Interviewer: The target is a DNA-binding helix-turn-helix protein from Bacillota.

Target sequence: MYFYQRIRDLREDNDLSQQKVADYPEVTRQQYQLYECGKREMPMHLFIKLADFYKVSLDYLAGRRLHRKDSHS

Starting minibinder sequence: MSERVNYEELSKEEKFEYVMKIFVFMFLEKRGIRKVLTDEEVKELIEIIKEEYKENLKELGFSDEEIEELFEKQRGKIARGLRREALRLR

Designer: All structures and binding outcomes here are computed predictions, not measurements.

Interviewer: What does p.Glu29Asp + p.Lys30Glu do to the binder?

Designer: Predicted affinity decreases. In the binder's first helix, Glu29 has no steady partner, while Lys30 forms a salt bridge with target Glu41. Reversing that charge plausibly brings repulsion, but the variant cannot be placed reliably, and neither mutation is isolated.

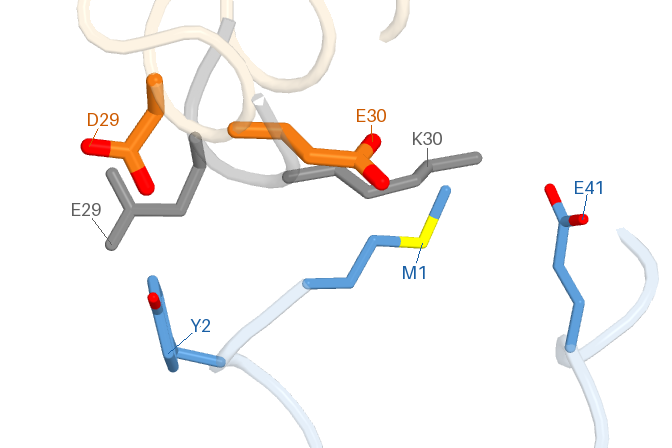
Binder p.Glu29Asp + p.Lys30Glu, with old side chains gray, new ones orange, and target Met1, Tyr2 and Glu41 blue. Each close-up shows one of several predicted models, with close polar atoms joined by dashes; the discussion ignores those that don't recur across predictions.

Interviewer: And p.Glu85Arg?

Designer: The modelled interaction gets weaker. Glu85, in the binder's third helix, pairs with target Arg64. The new binding geometry is uncertain, but arginine would replace that attraction with two positive charges.

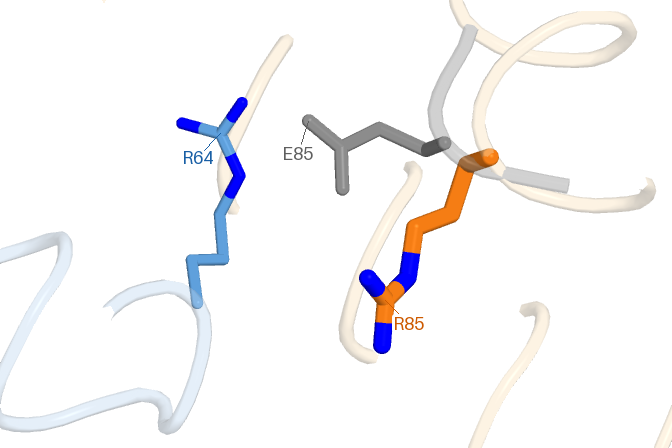
Binder p.Glu85Arg with target Arg64.

Interviewer: What about p.Lys30Arg + p.Glu85Lys?

Designer: This pair lowers predicted affinity, leaving no dependable pose. Arginine could preserve the bridge to target Glu41, whereas lysine cannot pair with target Arg64, so the charge reversal is the likelier cause.

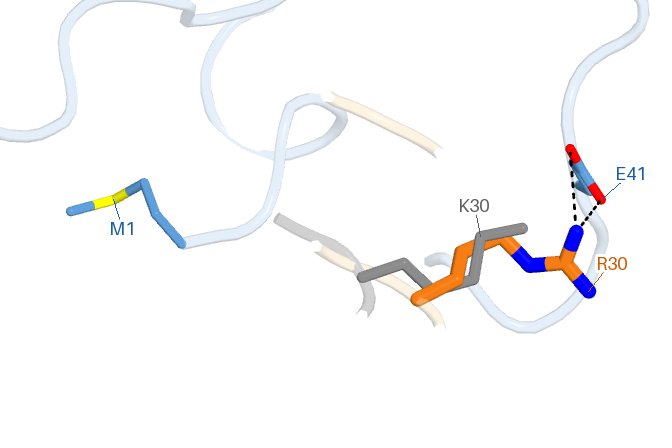
Binder p.Lys30Arg with target Met1 and Glu41.

Interviewer: How does p.Phe25Leu fare?

Designer: It weakens the modelled interaction. Phe25, in the binder's first helix, lies against target Ala62, Gly63 and Arg64. Leucine may cover that stretch less well than a flat ring, though its placement is unresolved.

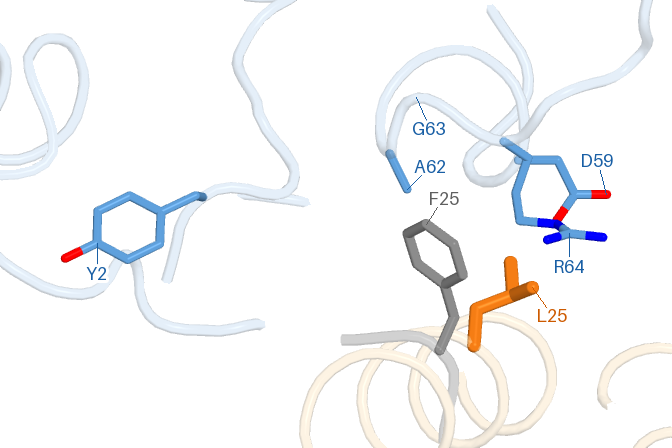
Binder p.Phe25Leu with target Tyr2, Asp59, Ala62, Gly63 and Arg64.

Interviewer: And p.Phe25Met + p.Glu85Gln?

Designer: Predicted affinity falls. The binder gives up both the ring and the negative charge that meet target Arg64. Either loss could matter, and the new contacts are uncertain.

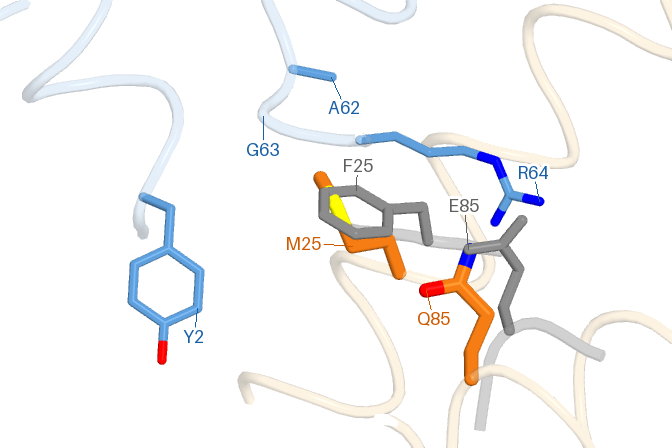
Binder p.Phe25Met + p.Glu85Gln with target Tyr2, Ala62, Gly63 and Arg64.

Interviewer: What happens with p.Glu3Gln + p.Phe25Val?

Designer: The modelled interaction is weaker, with no reliable arrangement. Binder Glu3 sits in a loop without a steady target contact, so I suspect the exchange of Phe25's ring for a short, branched side chain.

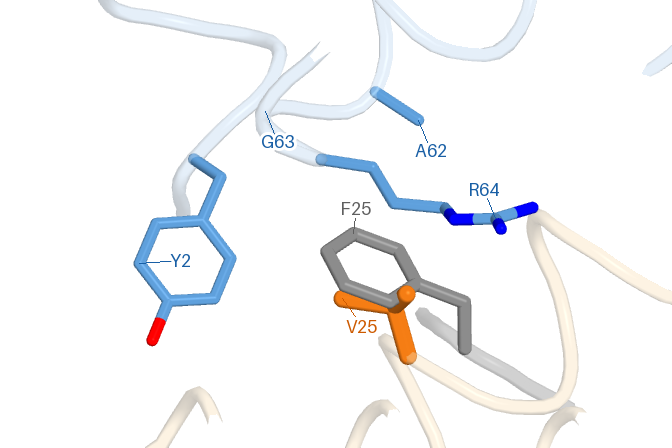
Binder p.Phe25Val with target Tyr2, Ala62, Gly63 and Arg64.

Interviewer: How about p.Glu29Met + p.Tyr53Arg?

Designer: Predicted affinity is about the same, so the parent stays. Binder Met29 only grazes target Tyr2. In the binder's second helix, Arg53 forms a salt bridge with target Glu41, which tyrosine hardly reaches. However, binder Asn56 loses its hydrogen bond and packing with target Met44, perhaps cancelling the gain.

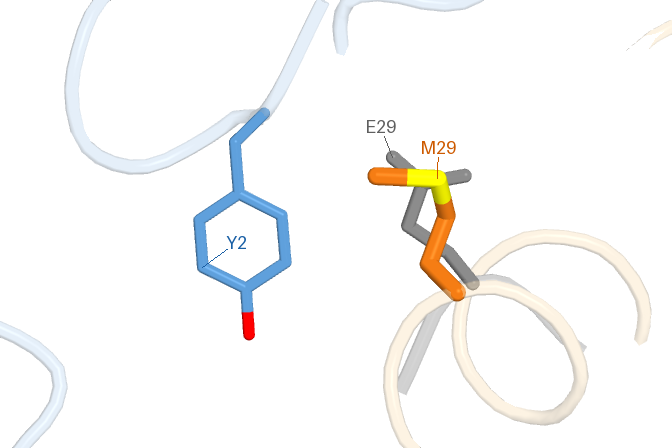
Binder p.Glu29Met with target Tyr2.

Interviewer: And p.Phe25Asp + p.Arg88Trp?

Designer: Predicted affinity decreases, and the pose is unclear. Replacing Arg88, in a binder loop, removes a positive charge near target Arg64. Any relief may be outweighed by trading Phe25's broad packing surface for a small, charged group.

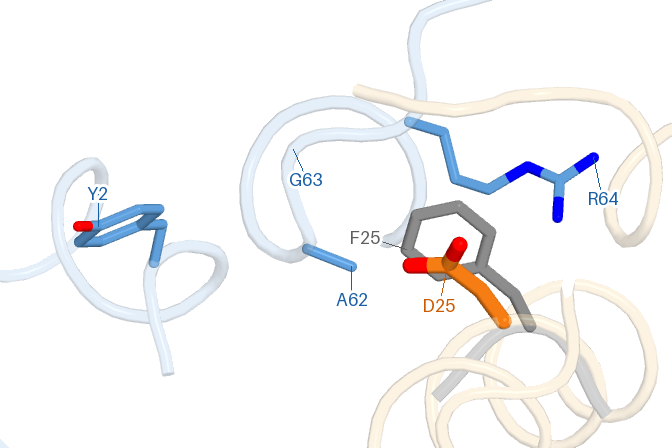
Binder p.Phe25Asp with target Tyr2, Ala62, Gly63 and Arg64.

Interviewer: What does p.Glu29Arg do?

Designer: The modelled interaction is essentially unchanged, and the mutation is not kept. Where glutamate has no steady contact, arginine merely brushes target Met1 and Gly63, suggesting a peripheral position.

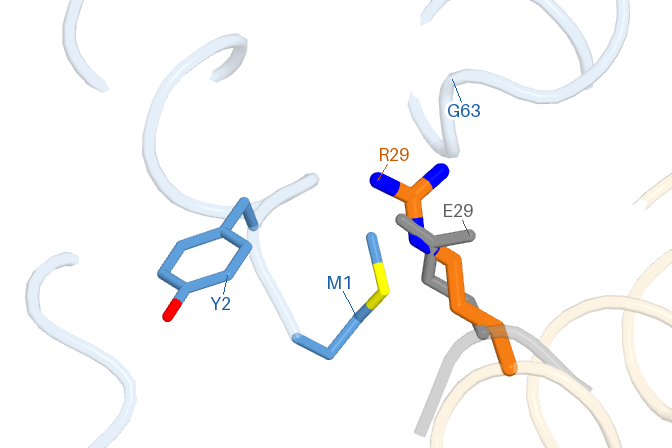
Binder p.Glu29Arg with target Met1, Tyr2 and Gly63.

Interviewer: And p.Tyr7Asn?

Designer: Predicted affinity drops. Tyr7, in a binder loop, rests on target Ile48. Small, polar asparagine probably covers that hydrophobic side chain poorly, although there is no trustworthy pose to confirm it.

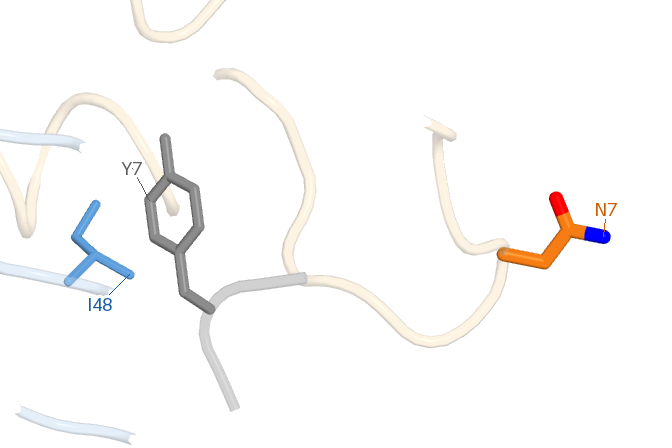
Binder p.Tyr7Asn, overlaid on the parent's pose, with target Ile48.

Interviewer: What about p.Met26Trp?

Designer: Predicted affinity increases, and this variant becomes the parent. Met26, in the binder's first helix, contacts target Phe3. Tryptophan keeps that contact, reaches target Met44, Phe47 and Ala62, and hydrogen-bonds to the Ala62 backbone. Its larger ring system seems to fill this hydrophobic patch more completely.

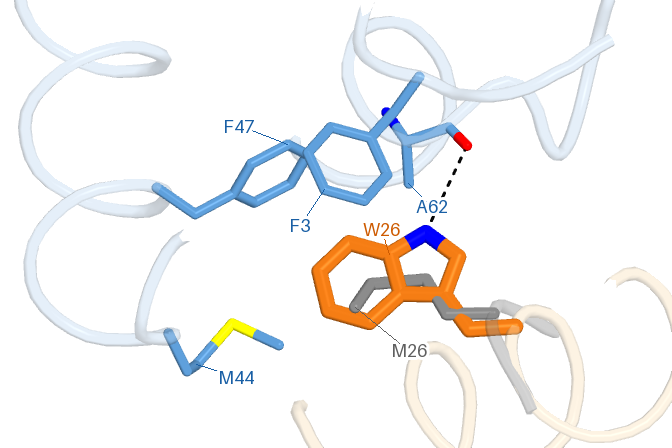
Binder p.Met26Trp with target Phe3, Met44, Phe47 and Ala62.

Interviewer: How does p.Arg4Tyr + p.Asn56Gln compare with that parent?

Designer: The modelled interaction gets much stronger, and both mutations carry forward. Binder loop residue Arg4 bridges to target Asp52 but lies against the similarly charged target Lys55. Tyrosine hydrogen-bonds to Asp52 and packs against target Asp52, Lys55 and Val56, plausibly easing repulsion. Binder Gln56 retains asparagine's hydrogen bond to the target Met44 backbone. Packing against target Ala62 also passes from binder Trp26 to Phe25. Neither mutation can take sole credit.

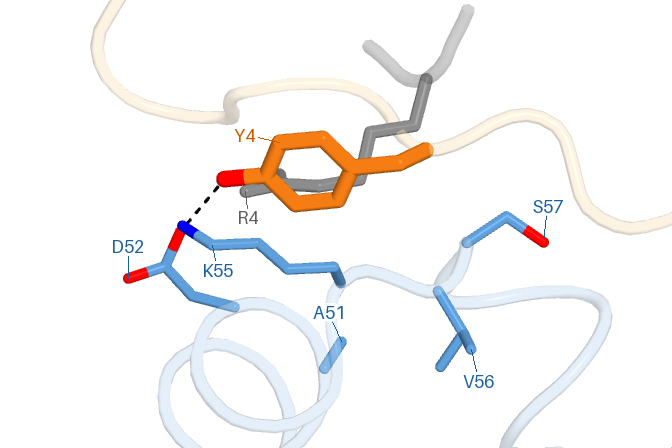
Binder p.Arg4Tyr with target Ala51, Asp52, Lys55, Val56 and Ser57.

Interviewer: And p.Val19Met + p.Glu85Asn?

Designer: Predicted affinity decreases sharply. Val19, in the binder's first helix, sits against target Met44, whereas methionine only skims target Met44, Ile48 and Leu58. Neutral Asn85 loses the bridge to target Arg64. The binder shifts: its Ile22 and Phe25 lose some packing, while its Tyr7, Tyr18 and Trp26 gain contacts that apparently cannot compensate. Either mutation could be responsible.

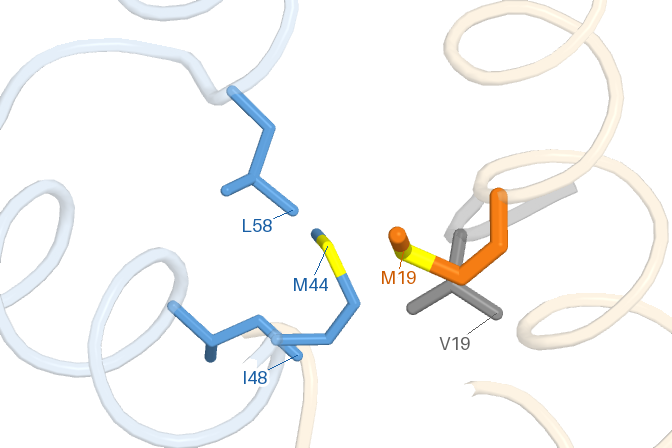
Binder p.Val19Met with target Met44, Ile48 and Leu58.

Interviewer: What happens with p.Glu85Asp?

Designer: The modelled interaction strengthens, making this the parent. Both acids form a salt bridge with target Arg64, so the contacts do not explain the gain. The shorter side chain might sacrifice less flexibility on pairing.

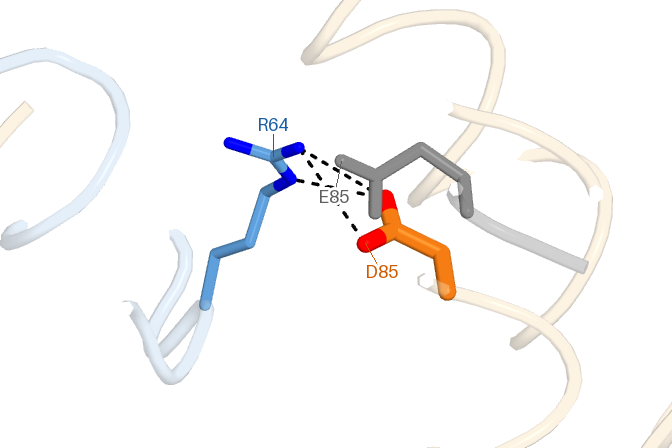
Binder p.Glu85Asp with target Arg64.

Interviewer: What does p.Phe25Leu do in this parent?

Designer: Predicted affinity goes down. Leucine keeps contact with target Arg64 but loses Ala62 and Gly63, supporting the idea that the ring's breadth matters. Binder Trp26 also loses target Phe3, and binder Glu52 comes near the like-charged target Glu41.

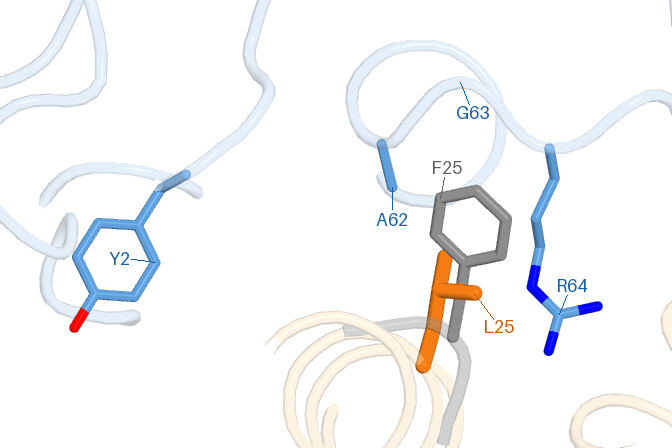
Binder p.Phe25Leu with target Tyr2, Ala62, Gly63 and Arg64.

Interviewer: And p.Tyr18Trp + p.Val19Ile?

Designer: The modelled interaction gets much weaker. In the binder's first helix, Trp18 still lies against target Leu58 but lacks tyrosine's hydrogen bond to its backbone. Ile19 keeps valine's contact with target Met44, while binder Ile22 loses target Asp59. The missing hydroxyl or the added bulk could explain this, but the mutations are not separated.

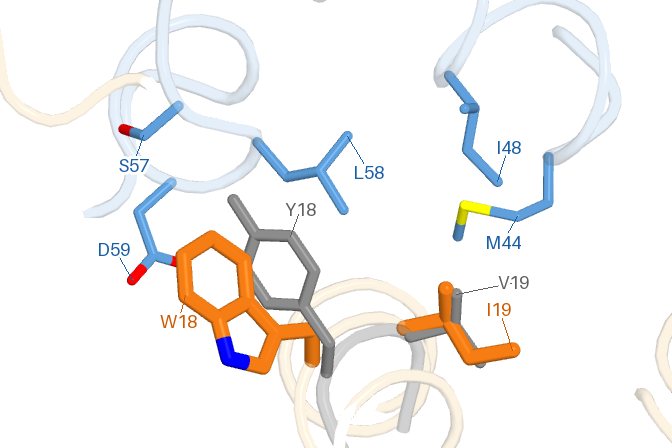
Binder p.Tyr18Trp + p.Val19Ile with target Met44, Ile48, Ser57, Leu58 and Asp59.

Interviewer: Which design is best overall?

Designer: The one carrying p.Arg4Tyr + p.Met26Trp + p.Asn56Gln + p.Glu85Asp. Its predicted affinity is far above that of the starting design, and its interface is modelled with confidence.

Final sequence: MSEYVNYEELSKEEKFEYVMKIFVFWFLEKRGIRKVLTDEEVKELIEIIKEEYKEQLKELGFSDEEIEELFEKQRGKIARGLRRDALRLR

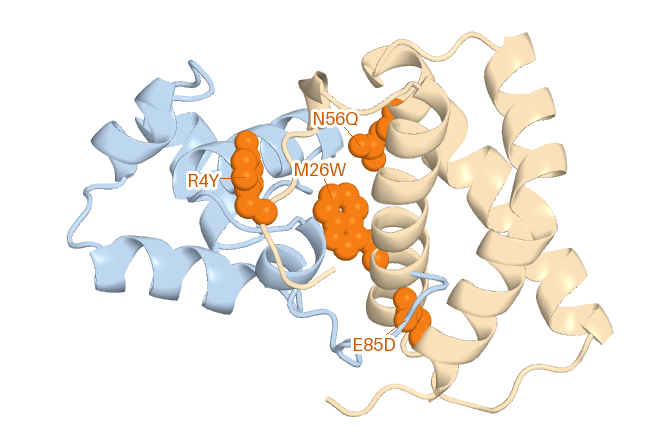
The final complex, with the target pale blue, the binder pale orange and the mutated side chains as orange spheres.

Interviewer: What does this target want from a binder?

Designer: The predictions favor a hydrophobic face on the binder's first helix. Trp26 supplies a large ring for target Phe3, Met44 and Phe47, and Phe25 a flat one across target Ala62 to Arg64. Binder Val19, Ile22 and Phe23, with Leu60 from the second helix, gather around target Met44, while binder Tyr7 covers target Ile48.

Around that core, they favor hydrogen bonds from binder Tyr4 to target Asp52, and from binder Tyr18 and Gln56 to the backbones of target Leu58 and Met44. Charges are best matched: binder Lys30 with target Glu41, binder Arg84 with target Asp70, and an acid at binder position 85, preferably aspartate, with target Arg64.

They argue against shrinking the binder's Phe25 or Tyr7, or making its position 85 positive. Neutralizing that acid, reversing Lys30 and enlarging binder positions 18 and 19 also look unfavorable, though that evidence comes only from paired mutations.